The surface that this binder covers is built around one helix of a winged helix-turn-helix transcriptional regulator from a Chloroflexota bacterium. Alanines and valines give the helix a small nonpolar patch, flanked by arginines, and nearby loops and strands add charged and polar side chains at the edges.

The target sequence is: MALPGPGGNGPGEAMAKNAADSPQPGGPPEARIAVGDLVVDRDRFRVTVAHDPAPLTYMEFEALYVIAEARGRVVAYDRIAEALWGGADDDYRARLAVLVSRIRSKLGPAAQHVQNVRQVGYRLAFVPA

The starting minibinder, 63 residues long, is: SAETAARLISMFKSGKDEDAEEGLELVKKLTVDDLKGFYELYKNDIDAGEILDALIVMKKAQQ

Folding the sequences together gives this model.
Amino acid sequence: MALPGPGGNGPGEAMAKNAADSPQPGGPPEARIAVGDLVVDRDRFRVTVAHDPAPLTYMEFEALYVIAEARGRVVAYDRIAEALWGGADDDYRARLAVLVSRIRSKLGPAAQHVQNVRQVGYRLAFVPA
Amino acid sequence: SAETAARLISMFKSGKDEDAEEGLELVKKLTVDDLKGFYELYKNDIDAGEILDALIVMKKAQQ
């Protein structure tokens, strides 16, 4: 008798794990990146702005995460396209710009942190008000 | 024309992939100079400016 089953026990105990939120020396999670009020959480595939969820699609999340994980360094356009689509076709620049436009429309005030470095790529870096 | 620029930008900003594909088909009928003119009209709109800049780069690469 092969019961699939008891794999889904994790979410009920999140509060207890947060109470023990000491950093682990073996790997601070790159899974959570914060720039001002913007938090990109890879483990939950979730983006929040001032604690409010931003409703990114899967591909929008992946693009933002690729940019965010460079921690303020510029990620070249073709590097982003490679991460998202496995390479760069003839119109990847336009698809990427459209994708970033959609991301920005969902980030509200945090959209200003998604910066185009013209002819180079994108970065996620704090822009003071 | 300004009407064509507005239509193009609207297609890309609709949030629908079908409209973005239609926008790319419209771009096939435009020149680099057309797109540069559109860029000057829309460069203060960050998203539109970036989309147009990307389209200009694509068109130049096809020449």

Every structure and every shift in binding described here is a computed prediction rather than a measurement.

At the start, the binder relies mostly on its fourth helix. There Asp47 and Glu50 form salt bridges with target Arg104, and Asp53 pairs with target Arg118. Ile51 lies against target Ala97 and Val98, Ala54 against target Arg93, and Met58 against target Asp91 and Ala94. From the binder's first helix, Phe12 reaches target Val98, and from its second, Asp17 pairs with target Arg102. Each new design is made from, and compared with, the best one so far, called the working design.

Design 1 is Lys16→Ala/Asp53→Lys. Binder Lys16, in a loop, only grazes target Arg102, while Asp53 holds the salt bridge to target Arg118. The pair is predicted to impair binding severely, and no reliable bound arrangement emerges. A lysine facing an arginine probably turns attraction into repulsion, although the loop change may also contribute.

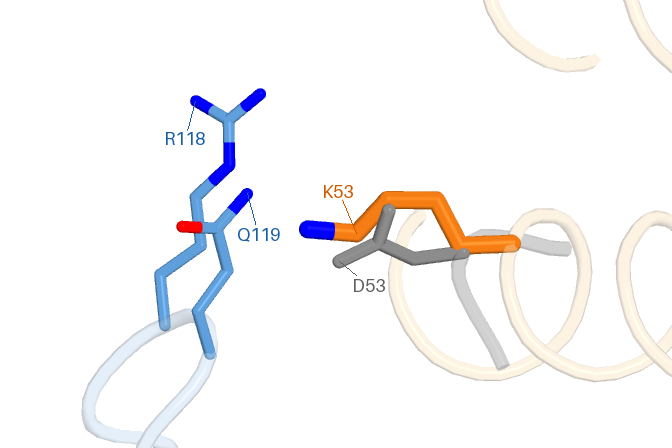
Asp53→Lys beside target Arg118 and Gln119, with the old side chain in gray, the new one in orange and target residues in blue. Each close-up shows one of several predicted models, with close polar atoms joined by dashes; the text follows the consensus of the predictions, so the two can differ.

Design 2, Asp47→Asn/Met58→Ser, alters the fourth helix, where Asp47 meets target Ser101 and Arg104 and Met58 rests on target Asp91 and Ala94. Predicted binding is greatly impaired. Asn47 stays against Ser101 but offers Arg104 a hydrogen bond in place of a salt bridge, and Ser58 hardly reaches the target. Lost charge and lost packing are both plausible causes, and a new contact between binder Gln62 and target Asp90 does not compensate.

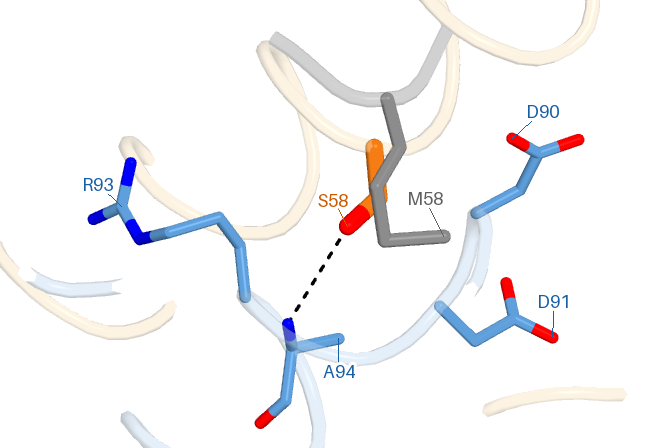
Met58→Ser with target Asp90, Asp91, Arg93 and Ala94.

In design 3, Asp47→Trp/Glu50→Trp replaces the acids that pair with target Arg104. Glu50 also touches target Asn116 and hydrogen bonds to target Tyr122. These changes are expected to impair binding sharply. The binder can no longer be placed with confidence, perhaps because tryptophans cannot balance the arginine's charge and demand much more room.

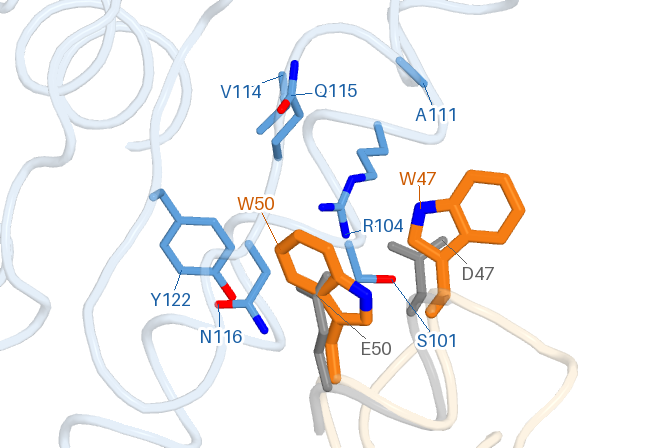
Asp47→Trp/Glu50→Trp laid onto the earlier design's pose, near target Ser101, Arg104, Asn116 and Tyr122.

Design 4 makes a single change, Asp17→Pro, at the second-helix residue that pairs with target Arg102. It is predicted to impair binding greatly. Pro17 makes no lasting contact with the target. The missing salt bridge is a likely cause, but proline also restricts the backbone, and this design cannot separate those effects.

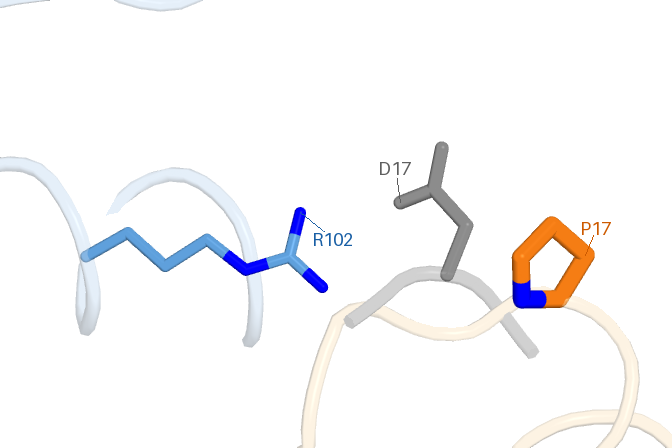
Asp17→Pro opposite target Arg102.

Design 5 replaces the same partner of target Arg102 through Asp17→Ala. Again the prediction is a large impairment of binding, and Ala17 has no steady hold on the target. Since alanine sits comfortably in helices, loss of the salt bridge is the simplest explanation for both results.

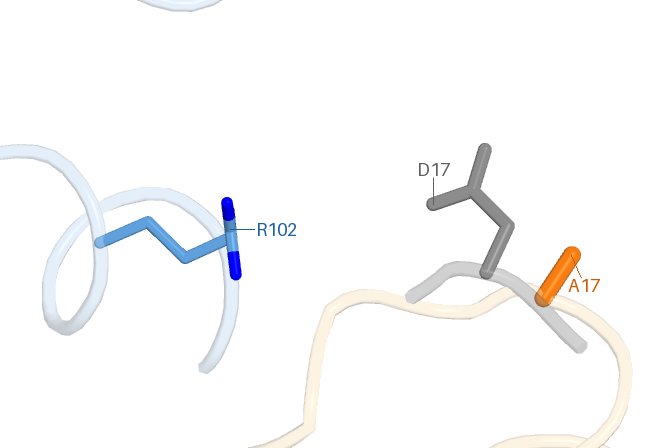
Asp17→Ala opposite target Arg102.

Design 6, Asp17→Asn/Asp47→Pro, changes acids that pair with target Arg102 and Arg104, respectively. Together they are predicted to impair binding severely, leaving the bound position uncertain. Asparagine keeps roughly the shape of aspartate without its charge, and proline may disturb the fourth helix as well as removing an acid. Either could be responsible.

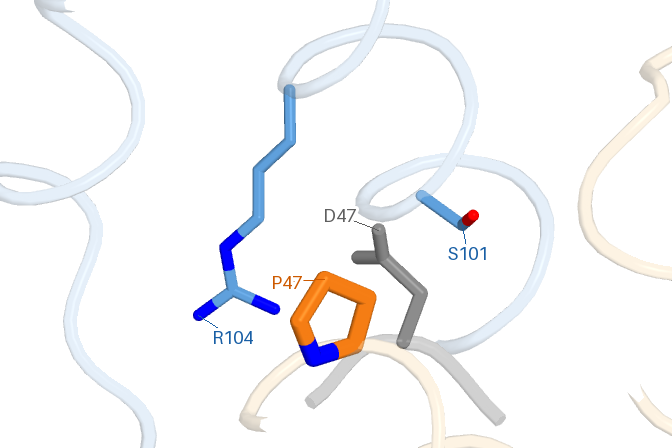
Asp47→Pro beside target Ser101 and Arg104.

Design 7 is Ala6→Glu/Asp53→Glu. Ala6, in the first helix, has no regular contact with the target, and Asp53 pairs with target Arg118. The combination is predicted to improve binding and becomes the working design. Glu53 keeps the salt bridge and also lies against Arg118, while Glu6 stays out of the interface. Binder Leu55 now meets target Ala94 and Met58 meets target Asp90, though Glu50 loses its packing against target Tyr122. The extra contact may help, but neither change can be credited alone.

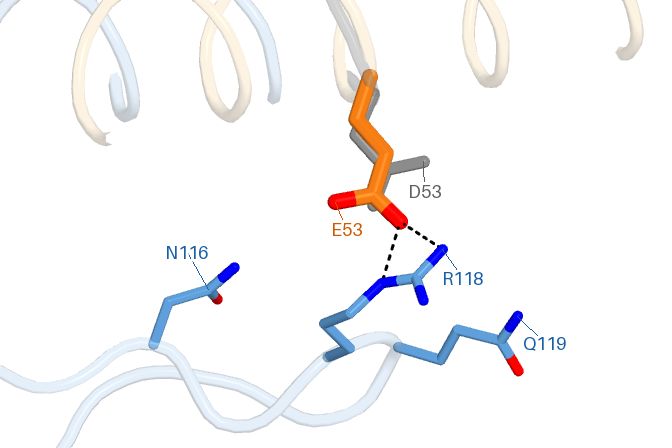
Asp53→Glu with target Asn116, Arg118 and Gln119.

Design 8, Glu53→Lys, reverses the charge of the residue lying against target Arg118. This is expected to impair binding greatly, and no dependable complex is found. With the change now isolated, repulsion from the arginine becomes a more convincing reading of design 1 as well.

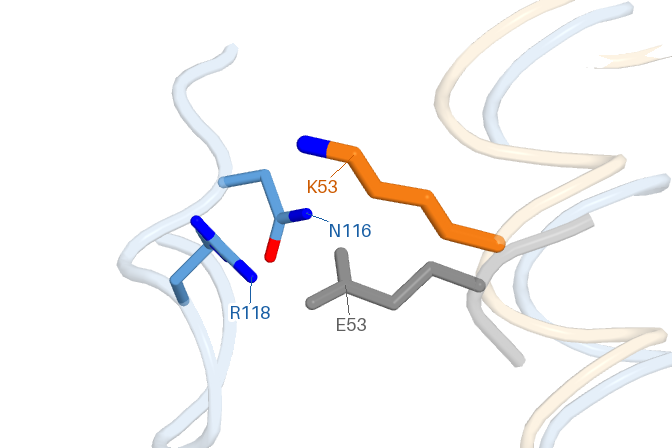
Glu53→Lys near target Asn116 and Arg118.

In design 9, Glu21→Gln neutralizes a second-helix residue that only brushes target Arg95. The change is predicted to impair binding. Gln21 has no stable target contact, and the recently gained contacts of Leu55 with target Ala94 and Met58 with target Asp90 disappear. Opposite charges attract even without close contact, so the acid may have been helping to position the binder.

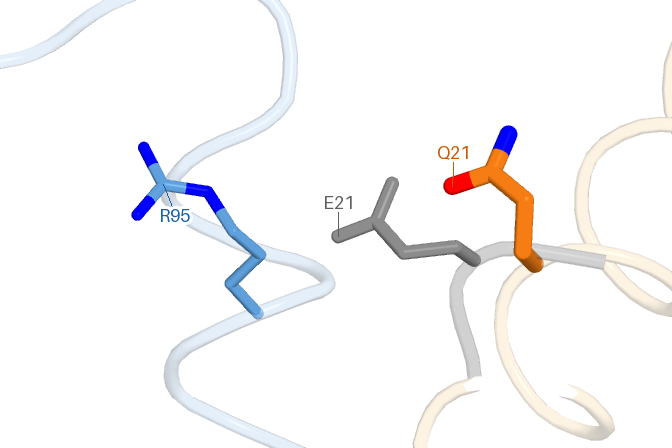
Glu21→Gln beside target Arg95.

Design 10 changes the neighboring residue, Ala20→Val, where alanine lightly touches target Val98 and Arg102. Predicted binding improves, and Val20 is carried forward. The valine skims those same residues and target Arg95, while Met58 loses contact with target Asp90. A little more nonpolar bulk may fill space at the edge of the interface, but such light contacts do not clearly explain the gain.

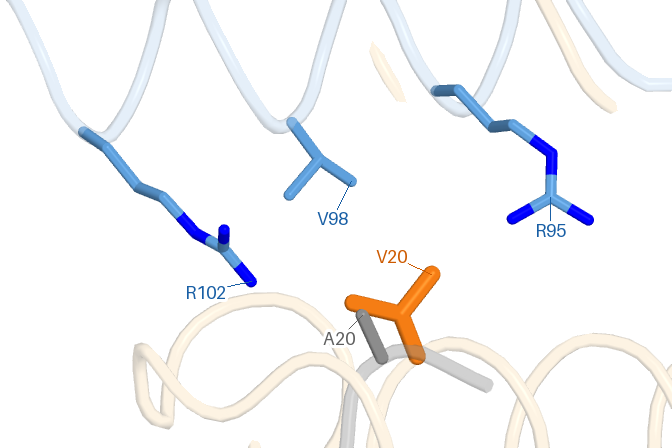
Ala20→Val with target Arg95, Val98 and Arg102.

Design 11, Phe12→Asp, puts an acid in place of the first-helix ring that rests on target Val98. It is predicted to impair binding strongly. Asp12 still touches Val98 and hydrogen bonds to target Ser101, and binder Met11 gains contacts with target Val98 and Arg102. Added contacts need not be favorable overall: holding a charge against a valine probably costs hydration while giving up the ring's hydrophobic cover.

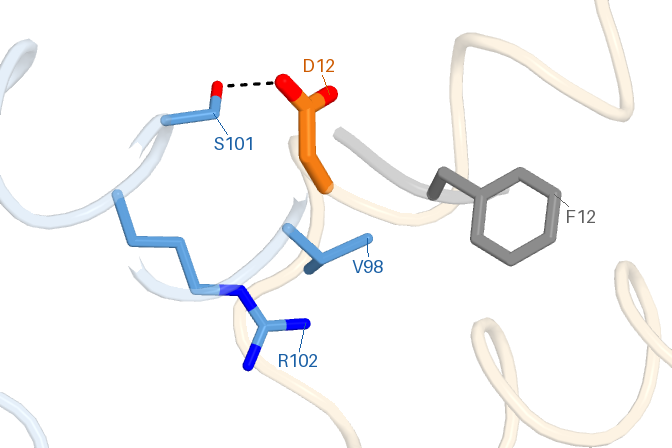
Phe12→Asp among target Val98, Ser101 and Arg102.

Design 12 shortens two acids with Glu21→Asp/Glu53→Asp. In the current working design, Glu21 forms a salt bridge with target Arg95 and Glu53 with target Arg118. Binding is predicted to stay about the same, so neither change is kept. Both salt bridges survive, and Asp53 adds a hydrogen bond to target Gln119. Charge appears to matter more than length at these positions.

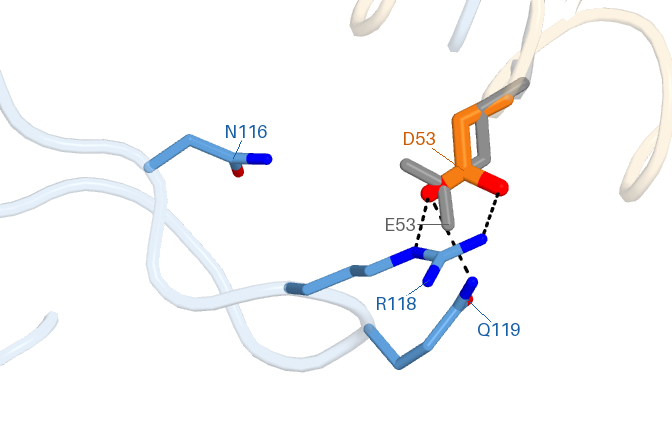
Glu53→Asp with target Asn116, Arg118 and Gln119.

Design 13 applies Glu53→Asp alone to the partner of target Arg118. Predicted binding is essentially unchanged, and the working design retains Glu53. The aspartate again pairs with Arg118 and hydrogen bonds to target Gln119. Either acid seems to serve, which cautions against attributing the gain in design 7 simply to a longer side chain.

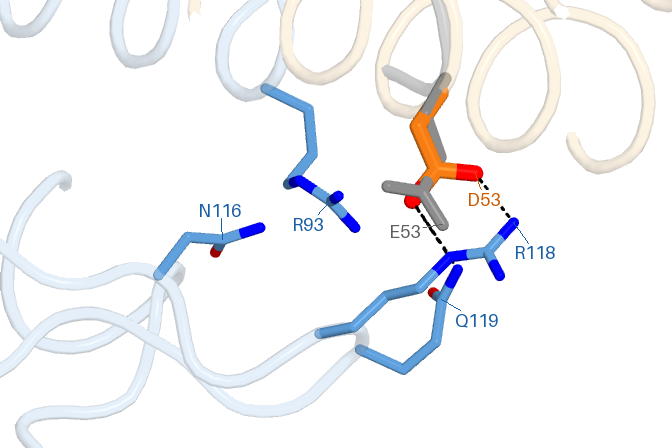
Glu53→Asp among target Arg93, Asn116, Arg118 and Gln119.

Design 14 is Glu50→Phe/Met58→His. Glu50 links target Arg104, Asn116 and Tyr122, and Met58 lies on target Asp91. A large impairment of binding is predicted. Phe50 nestles against target Val100, Arg104, Asn116 and Tyr122 but loses the salt bridge and hydrogen bond, while His58 hydrogen bonds to the backbone of target Asp90. Farther away, Asp17 parts from target Arg102, Leu24 from target Asp91, and Ile51 from target Val98. The new packing probably cannot replace the polar interactions, and it may shift the whole binder.

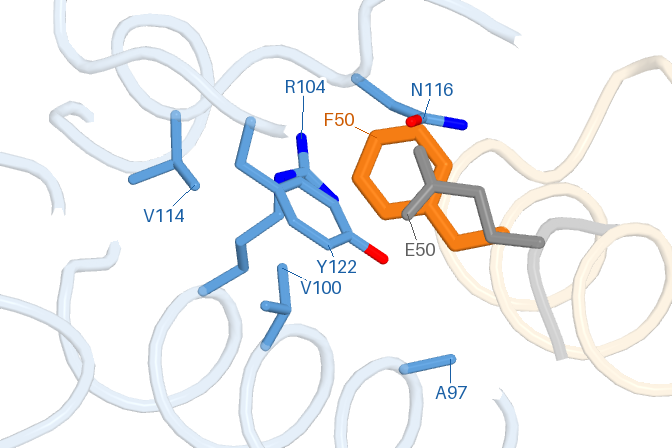
Glu50→Phe near target Val100, Arg104, Asn116 and Tyr122.

Design 15, Gly23→Ala/Leu24→Phe, alters adjacent residues of the second helix. Gly23 has no persistent target contact, and Leu24 leans on target Asp91. The pair is predicted to improve binding, and both changes enter the working design. Phe24 spreads across target Asp91, Ala94 and Arg95, whereas Ala23 remains outside the interface. Glu53 gains a salt bridge to target Arg93 and a hydrogen bond to target Gln119, and Glu50 settles against target Tyr122 again. The broad ring may cover the target helix better, and alanine may steady the binder's own helix, but their contributions are not separated.

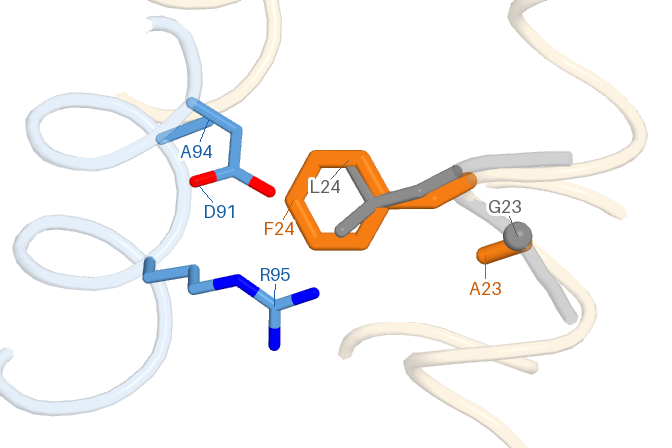
Gly23→Ala/Leu24→Phe with target Asp91, Ala94 and Arg95.

In design 16, Asp47→Gln/Met58→Tyr replaces the acid at target Ser101 and Arg104 and the methionine now lying on target Asp90 and Asp91. The changes are expected to impair binding. Both new side chains keep the same neighbors, but Gln47 cannot form a salt bridge, and Glu50 no longer packs against target Tyr122. As in design 2, the missing charge is a reasonable suspect, though position 58 changes in both cases.

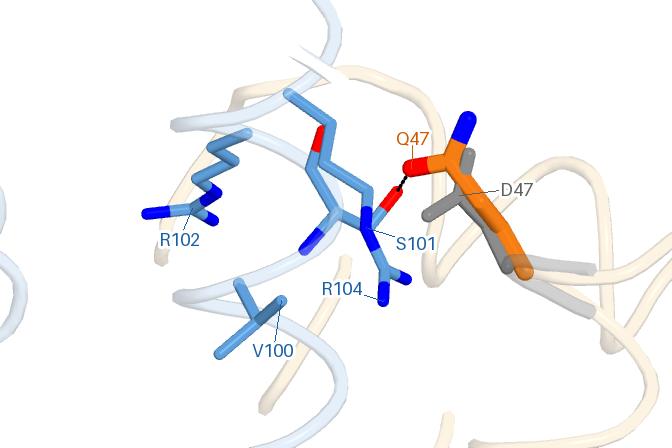
Asp47→Gln beside target Val100, Ser101, Arg102 and Arg104.

Design 17 is Ile51→Gln/Glu53→Arg. Ile51 covers target Ala97 and Val98, while Glu53 engages target Arg93, Arg118 and Gln119. This pair is predicted to impair binding severely. Gln51 leaves the nonpolar patch for a hydrogen bond with target Ser101, and Arg53 brings its positive charge close to Arg118. Repulsion would agree with the lysine results at this position, and the loss of hydrophobic packing probably adds to the cost.

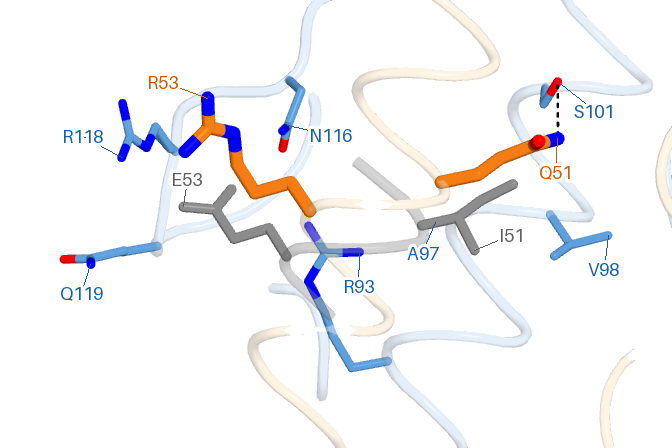
Ile51→Gln/Glu53→Arg with target Arg93, Ala97, Val98, Ser101 and Arg118.

Design 18, Asp47→Tyr/Ala54→Tyr, changes a partner of target Arg104 and a small residue lying against target Arg93 and Ala94. Predicted binding is heavily impaired, with no trustworthy placement of the binder. A tyrosine at position 54 may be too large for the gap between the helices, although removing the acid at position 47 could also account for the result.

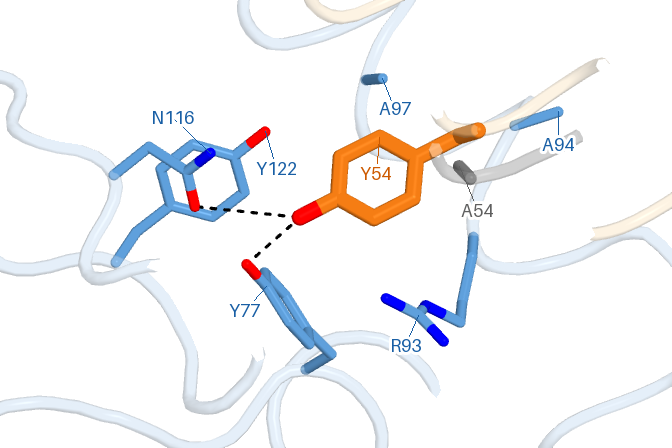
Ala54→Tyr near target Tyr77, Arg93, Ala94 and Ala97.

Design 19, Val20→Tyr, enlarges the residue that skims target Arg95, Val98 and Arg102. The change is predicted to impair binding greatly. Tyr20 hydrogen bonds to target Asp91 and presses on Arg95 and Val98, but the salt bridges from binder Asp17 and Glu21 are lost, as is the contact of Phe24 with Arg95. Since valine is favored over alanine here, the site seems to accept modest bulk, while a large ring displaces its neighbors' interactions.

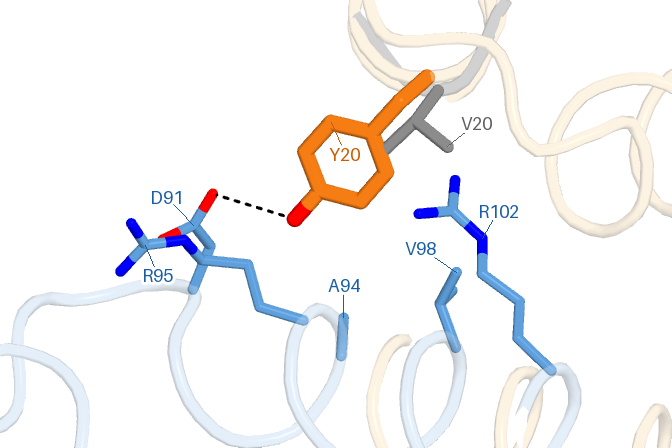
Val20→Tyr among target Asp91, Ala94, Arg95, Val98 and Arg102.

The best design overall is design 15, which carries Ala6→Glu/Ala20→Val/Gly23→Ala/Leu24→Phe/Asp53→Glu. Together these changes are predicted to improve binding greatly over the start, and the interface is modelled with confidence.

Its sequence is: SAETAERLISMFKSGKDEDVEEAFELVKKLTVDDLKGFYELYKNDIDAGEILEALIVMKKAQQ

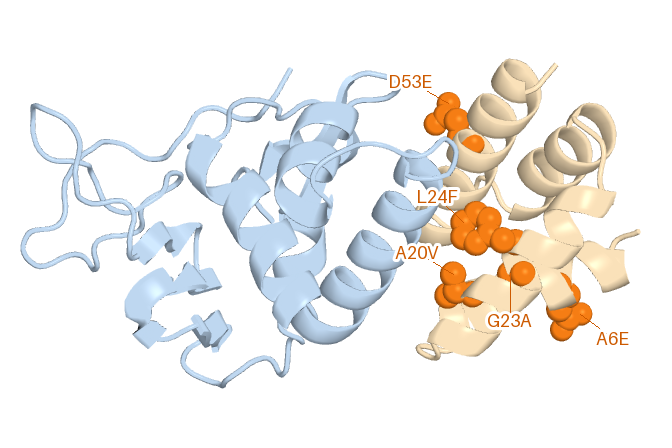
The whole final complex, with the target in pale blue, the binder in pale orange and the side chains that differ from the start as orange spheres.

Against this target, the predictions favor a nonpolar center surrounded by acids that meet the arginines. Binder Asp17 pairs with target Arg102, Glu21 with target Arg95, Asp47 and Glu50 with target Arg104, and Glu53 with target Arg93 and Arg118. Single changes support negative charge at positions 17, 21 and 53, and either acid appears acceptable at the latter two. The case for positions 47 and 50 is consistent but rests on paired changes.

In the center, the predictions favor hydrophobic side chains sized to the space available: Phe12 and Ile51 over target Val98, Phe24 across target Asp91, Ala94 and Arg95, and a modest valine at position 20. Binder Ala54 and Leu55 lie against target Ala94 and Met58 reaches target Asp90 and Asp91, though none of these is tested alone. The changes to avoid are neutralizing the interface acids, placing a positive charge at position 53, putting charged or polar groups on the nonpolar patch, and adding large rings at position 20 or, less certainly, positions 47, 50 and 54.